User: What surface does this nanobody cover on its target, a Bacteroidota/Chlorobiota nucleotidyl transferase of the AbiEii/AbiGii toxin family?

Target: MTEFDQNVLAFIRACGDRDVKMLMVGGTAVNFHGYKRHSADVDFWIDISEENLMNLKAALLDIGFEFEQFPEEVYKARQNISVKISPEMELELITAFNLDKSFNEAYRSSEVVTIDDTCSYRVIGLDDLISNKQRSARPKDLLDIQVLKQIHH

Starting nanobody: QLQLVETGGGLVKPGGSLRLSCVVSGFSSGLMVMAWVRQAPGKELEWVSDINPKVGNTYYADSVKGRFTISTDNAKNTLYLQMSSLKPEDTAVYYCARRGGISFIGIDYWGQGTQVTVSS

This is the structural model for those sequences.
């Protein structure tokens, strides 16, 4: 059972159907790891290989978003992709995630969440989430780290 | 080649009903995220309603909730707005639009509009 908005769930399912490699990060990943706090945004770190971006384009088309091609800056990890999935909700698809691991390394250590027989998604591992927040070190990030460490002591 | 054509506007008394249609052509993949937007005389554009026919979700501005219903017929590439309990304040040109929703797409596409006049 998921707690996602219907449009977010549709995105996750479309990405699974197209074999899009991505990791849930940010506030919803904090919620997954046990610190339940309000998060208005849903963030995914995406692999920027040409094949993965082709699959992502197909997934976006499946849920109603059509375009000719990604900008060159997306392929260079210099530009994120923001999707207004509904009038009230945005997805942020992050191309350069502030972590000292590659996407593939973080993907291998990620948590798999099964929605049903044919659909799953991945959440960034706890250690990697904490490392990312340590590197950004905003007050909110420091609080997230403190709470997460207490829960998973 | 891309066209959005609204029809169904007209003159109606307060409390009446009207259905607007928008026929969409020139999209390679059929209907996408679509919206109705209106502009009353001398006023700014006002968002009315959204629908994502791929997911099936609908959204409404507070000013029209409970009175207007957005829908699609995907086989006909047609977007509808069923308007009920019409008020003089609903008098406007109504546009259908394709919503840009991705950071680098930048452009909504618009129809030419259809006039709705609600007169007491």

Model: It covers helical patches around target Asn7 and Ile63, the Gly64–Phe67 loop, and the Ile81–Ser86 strand with neighbouring Pro87. Numbering is sequential along each chain, without an antibody scheme. All structures and binding outcomes here are predictions, with no measurements behind them.

User: The first round puts isoleucine in place of Val55, a CDR2 residue touching target Ala10 and Ile63. Is binding unchanged?

Model: No, predicted binding rises, making this the running best. Isoleucine touches only target Ala10, so the contacts don't explain the gain.

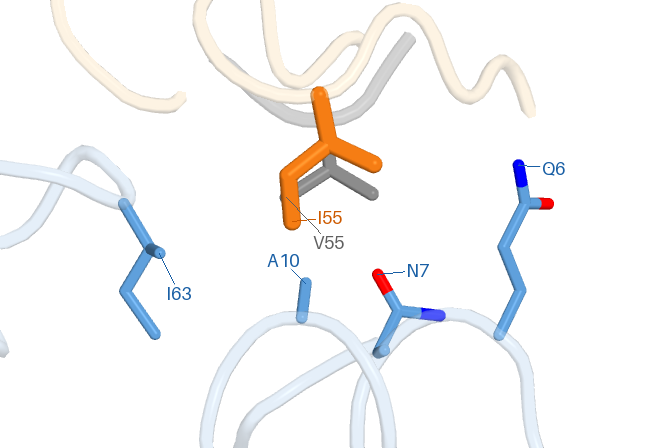
Isoleucine in place of Val55 near target Ala10 and Ile63, with the old side chain gray, the new orange and the target blue. Only one of the repeated predictions is pictured each time, with dashes for its possible hydrogen bonds; some don't hold up in repeat predictions, and the text doesn't count them.

User: Binder Met32 touches target Leu61, Gly64 and Glu66; binder Phe104 touches target Leu60, Phe67 and Val83. Is glutamine in place of Met32, with tryptophan in place of Phe104, better, worse or the same?

Model: Worse, by prediction. No reliable pose emerges, and neither mutation can be singled out.

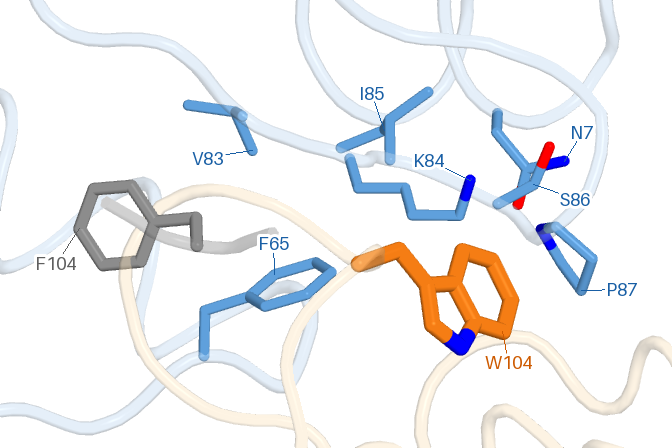
Tryptophan in place of Phe104, overlaid on the earlier pose near target Phe65 and Val83.

User: Label arginine in place of Met32, at that same CDR1 contact, as gain, loss or neutral.

Model: A predicted loss. Its placement is uncertain, but a charge may suit the patch around target Leu61 poorly.

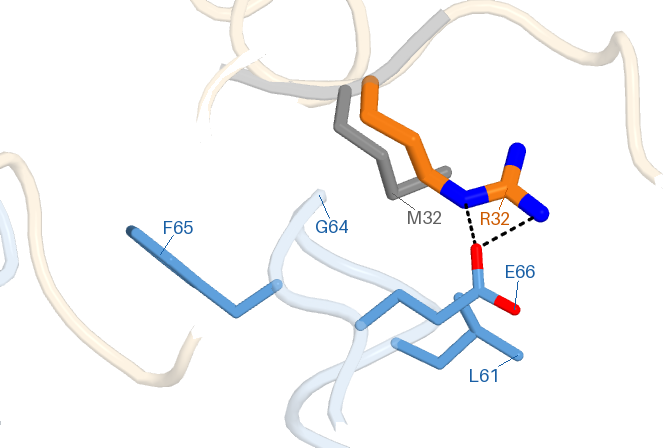
Arginine in place of Met32, near target Leu61 and Glu66.

User: Binder Val33 rests on target Gly64 and Phe65, sharing a backbone hydrogen bond with the former; binder Gly101 grazes target Glu66 and Phe67. Would threonine in place of Val33, with methionine in place of Gly101, be a gain or a loss?

Model: A large computed loss, without a dependable pose. Added polarity or bulk could be responsible.

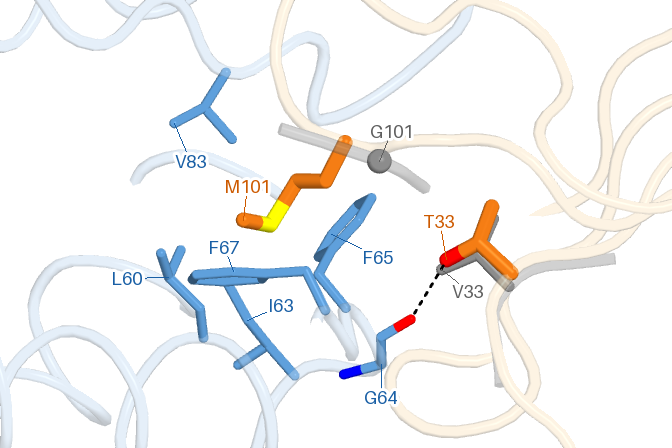
Threonine in place of Val33 and methionine in place of Gly101, near target Phe65 and Phe67.

User: Binder Asn52 hydrogen-bonds to target Ile63's backbone, and binder Arg98 forms a salt bridge with target Glu66. What happens with glutamate in place of Asn52 and phenylalanine in place of Arg98?

Model: Predicted binding falls sharply. The pose is unresolved, but both mutations remove hydrogen-bond donors, and phenylalanine cannot form a salt bridge.

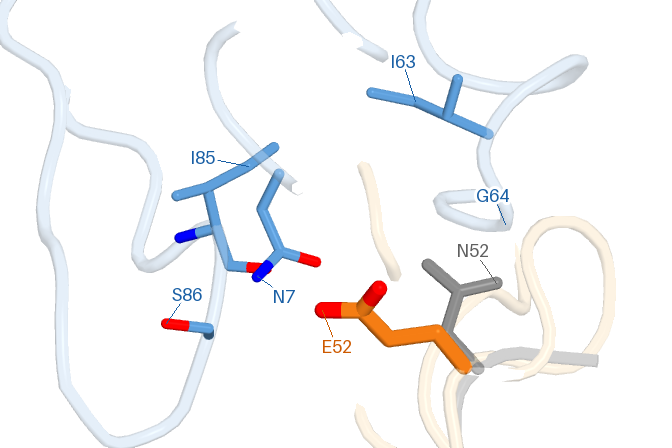
Glutamate in place of Asn52, overlaid on the earlier pose near target Ile63.

User: Binder Ile55 touches target Ala10; binder Gly106 has no stable partner. Does leucine in place of Ile55, with aspartate in place of Gly106, leave binding unchanged?

Model: No, modelled binding rises, and both carry forward. Leucine reaches target Ala10 and Ile63, while aspartate grazes target Lys84. Binder Ser29 and Gly101 gain hydrogen bonds to target Glu66 and Lys84 respectively, though binder Arg99 nears that lysine's like charge. Packing or charge balance may contribute.

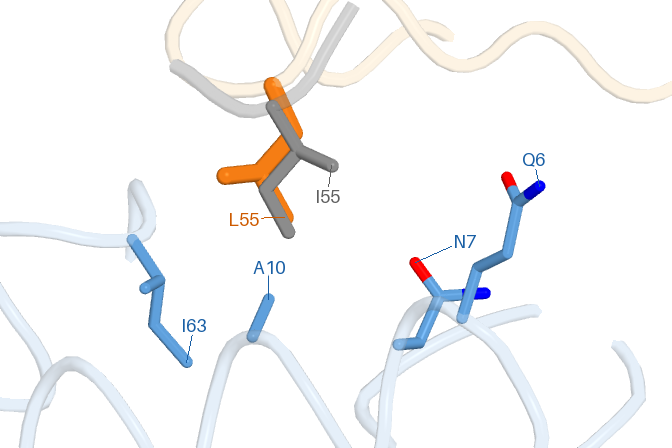
Leucine in place of Ile55, near target Ala10 and Ile63.

User: Binder Ser28 lacks a lasting contact; binder Asn57 hydrogen-bonds to target Asn7. How does threonine in place of Ser28, with phenylalanine in place of Asn57, compare with the running best?

Model: Better in the predictions, so both stay. Threonine hydrogen-bonds to target Glu66, and the ring lies against target Gln6 and Asn7. Either could account for the gain.

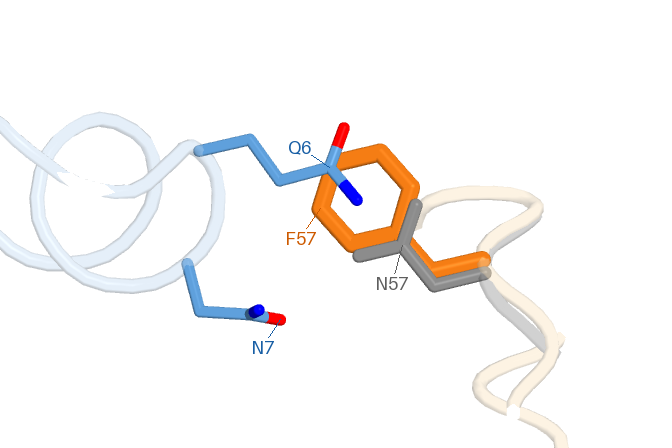
Phenylalanine in place of Asn57, near target Gln6 and Asn7.

User: Gain, loss or neutral for leucine in place of Val33, which sits on target Gly64 and Phe65?

Model: A large predicted loss. Leucine touches both but loses the backbone hydrogen bond, perhaps because its extra length holds the chains apart.

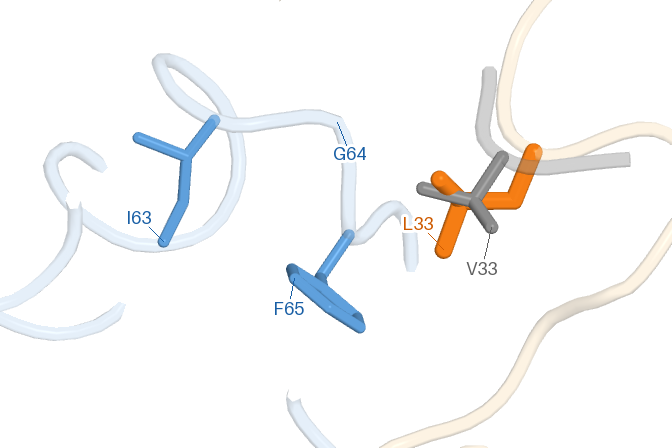
Leucine in place of Val33, near target Gly64 and Phe65.

User: Binder Met32 spans target Leu61, Gly64 and Glu66; binder Met34 has no regular contact. Would tyrosine in place of Met32, with leucine in place of Met34, gain or lose?

Model: It is predicted to lose heavily. Tyrosine retains only target Glu66, and binder Val33 releases the loop, suggesting the ring fits poorly, though its effect isn't isolated.

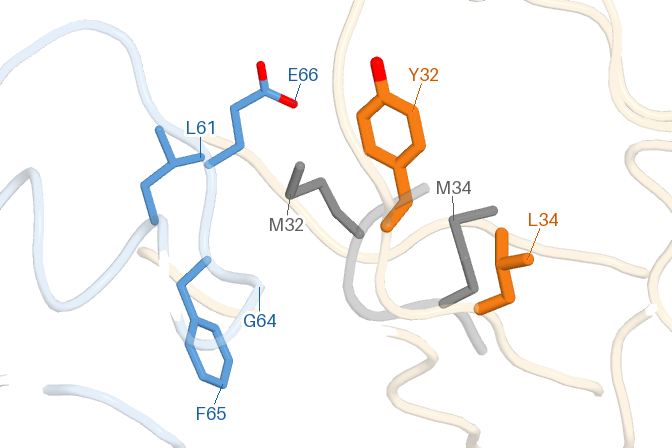
Tyrosine in place of Met32 and leucine in place of Met34, with target Leu61 and Glu66.

User: Binder Thr28 bonds to target Glu66, and binder Val33 holds the same loop. What happens with methionine in place of Thr28 and glycine in place of Val33?

Model: Computed binding drops steeply. Methionine leans on target Glu66, glycine makes no lasting contact, and the nanobody shifts, possibly for want of valine's anchoring.

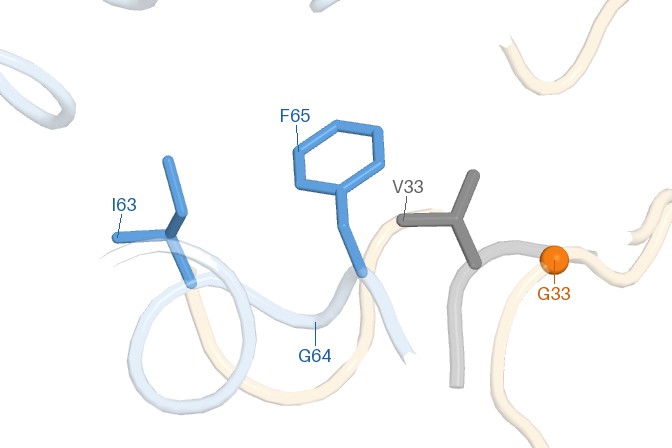
Glycine in place of Val33, with target Gly64 and Phe65.

User: In CDR3, Arg99 lies near target Lys84, and Gly100 brushes target Phe65. Does lysine in place of Arg99, with serine in place of Gly100, leave binding unchanged?

Model: Yes, predicted binding is about the same, and the running best stands. Both only skim target Phe65, serine also Glu66 and Phe67, probably too lightly to matter.

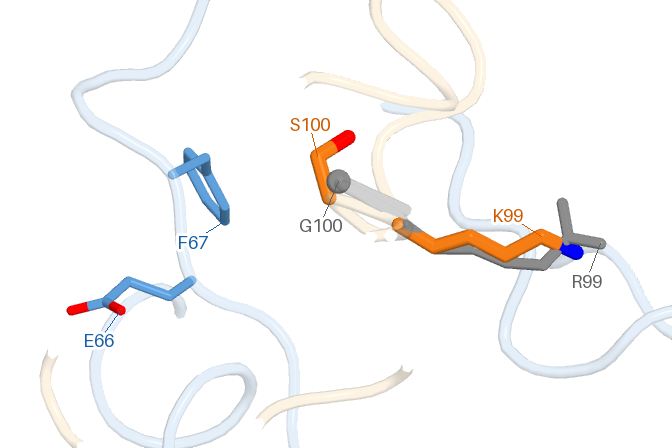
Lysine in place of Arg99 and serine in place of Gly100, near target Glu66 and Phe67.

User: Binder Thr28 and Asn52 hydrogen-bond to target Glu66 and Ile63 respectively. Is tyrosine in place of each better, worse or the same?

Model: Far worse, as modelled. Both bonds disappear: binder Tyr28 finds no steady partner, and Tyr52 meets target Phe65 and Ile85. That packing apparently cannot compensate.

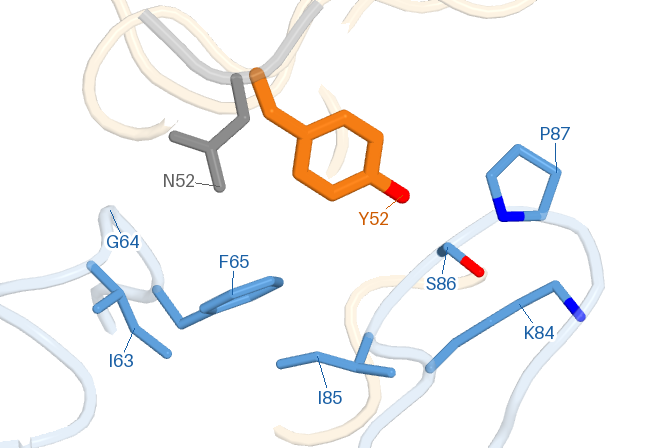
Tyrosine in place of Asn52, near target Phe65 and Ile85.

User: Binder Thr28 and Ser29 both hydrogen-bond to target Glu66. How would you label serine in place of Thr28 with threonine in place of Ser29?

Model: A predicted loss. Both keep a hydroxyl yet lose their bond, suggesting that precise geometry matters.

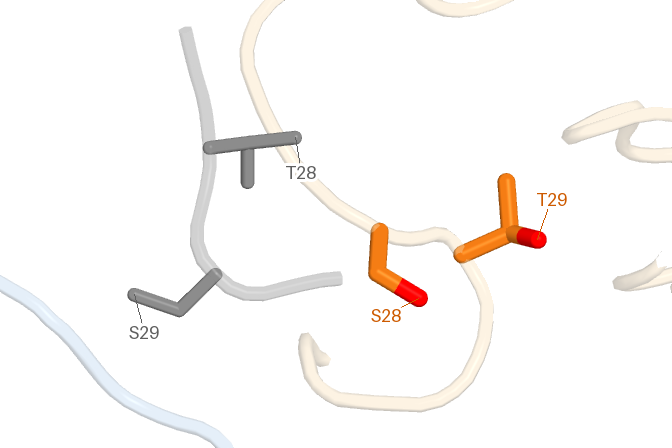
Serine in place of Thr28 and threonine in place of Ser29, with the old binder overlaid on the new pose.

User: Binder Arg98 engages both the backbone and the charge of target Glu66. Would tyrosine in place of Arg98 be a gain or a loss?

Model: A computed loss. Tyrosine keeps the backbone hydrogen bond, so the missing salt bridge is a likely cause, though binder Ser29 also lets go of that glutamate.

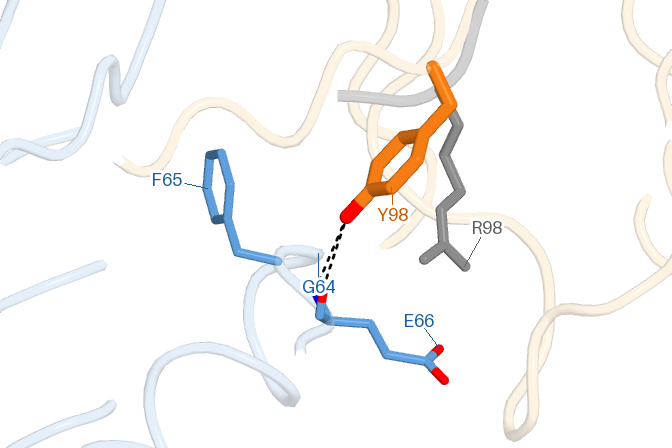
Tyrosine in place of Arg98, near target Glu66.

User: Binder Val33 holds target Gly64 and Phe65; binder Phe104 now just brushes target Gln79. What happens with phenylalanine in place of Val33 and serine in place of Phe104?

Model: Expected binding decreases greatly. Serine has no stable contact, and the new ring merely grazes target Lys84 through Ser86, perhaps being too bulky for valine's site.

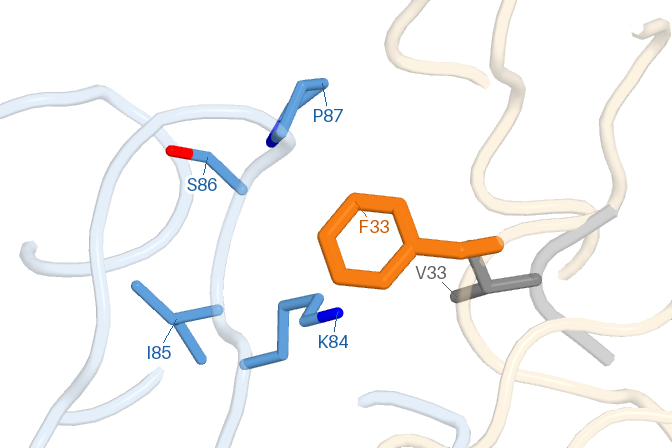
Phenylalanine in place of Val33 near target Lys84 through Pro87, with the old binder overlaid on the new pose.

User: Binder Thr28 bonds to target Glu66; binder Leu55 covers target Ala10 and Ile63. Does histidine in place of Thr28, with threonine in place of Leu55, leave binding unchanged?

Model: No, predicted binding falls sharply. Histidine lacks a steady partner, threonine retains only target Ile63, and binder Val33 loses the loop. Lost hydrogen bonding and reduced hydrophobic cover may both matter.

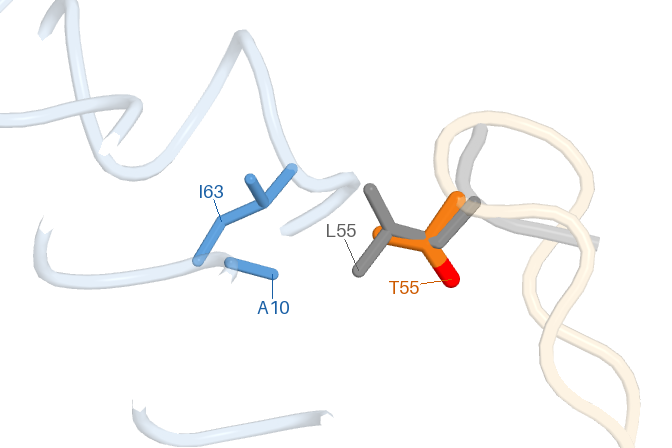
Threonine in place of Leu55, near target Ala10 and Ile63.

User: Binder Val33 touches target Gly64 and Phe65; binder Ile102 touches target Phe67 and Ile81. Is leucine in place of each better, worse or the same?

Model: Worse, by prediction. Binder Leu102 meets target Phe65, Phe67 and Val83, while binder Leu33 keeps only target Phe65. The missing backbone bond is again a plausible cause.

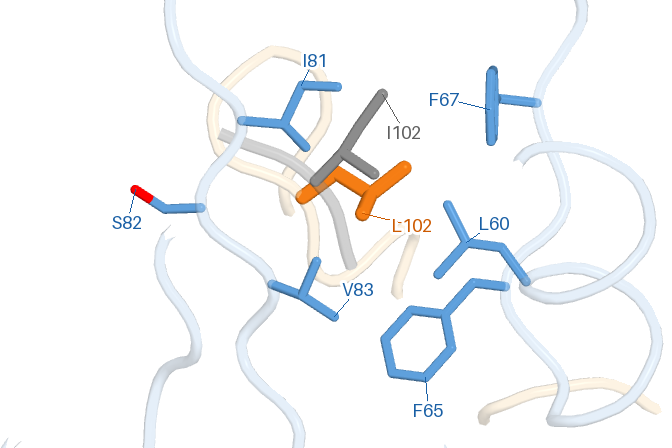
Leucine in place of Ile102, near target Phe65, Phe67 and Val83.

User: This round puts valine in place of Gly101, whose backbone bonds to that of target Lys84. Gain, loss or neutral?

Model: Roughly neutral in the predictions, so it isn't kept. Valine nestles against target Phe67 and Val83, possibly offsetting the lost bond.

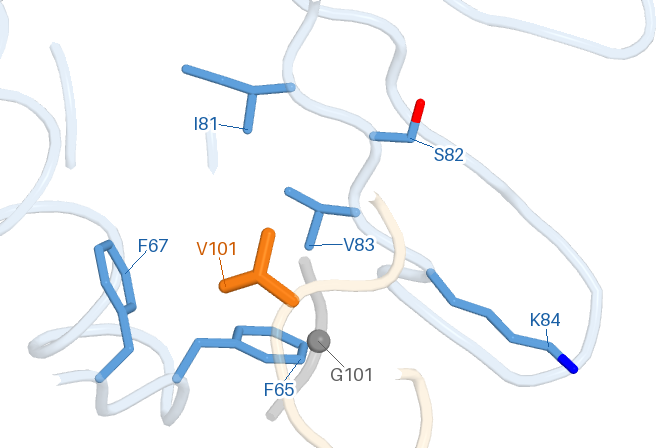
Valine in place of Gly101, near target Phe67, Val83 and Lys84.

User: Which design ranks highest overall?

Model: The one with threonine in place of Ser28, leucine in place of Val55, phenylalanine in place of Asn57 and aspartate in place of Gly106. It is predicted to bind far better than the start, with a confidently modelled interface.

Its sequence: QLQLVETGGGLVKPGGSLRLSCVVSGFTSGLMVMAWVRQAPGKELEWVSDINPKLGFTYYADSVKGRFTISTDNAKNTLYLQMSSLKPEDTAVYYCARRGGISFIDIDYWGQGTQVTVSS

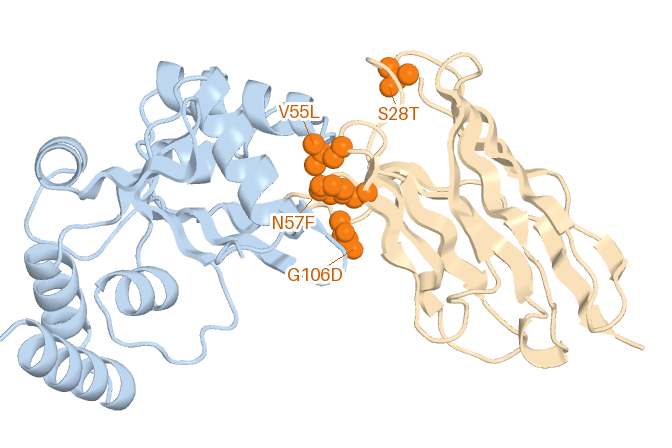
The whole complex, target pale blue and binder pale orange, with side chains that differ from the start as orange spheres.

User: What does this target want from a binder?

Model: The predictions favor a close fit to the target's Gly64–Phe67 loop: flexible, nonpolar binder Met32, compact Val33 with its backbone bond, and Asn52 donating a hydrogen bond just before the loop. Target Glu66 appears best served by positive binder Arg98 and the hydroxyls of Thr28 and Ser29.

Against the helices, they favor a larger aliphatic residue at binder position 55 and accommodate aromatic Phe57. CDR3 pairs its backbone with target Ser82 and Lys84, while binder Trp47, Asp50 and Tyr59 surround target Pro87.

Binder positions 99 to 101 tolerate the mutations tried. The predictions discourage charge at 32, resizing 33 and removing the positive charge at 98. Bulky residues at 28 or 52 also fare poorly, though only paired mutations support that warning.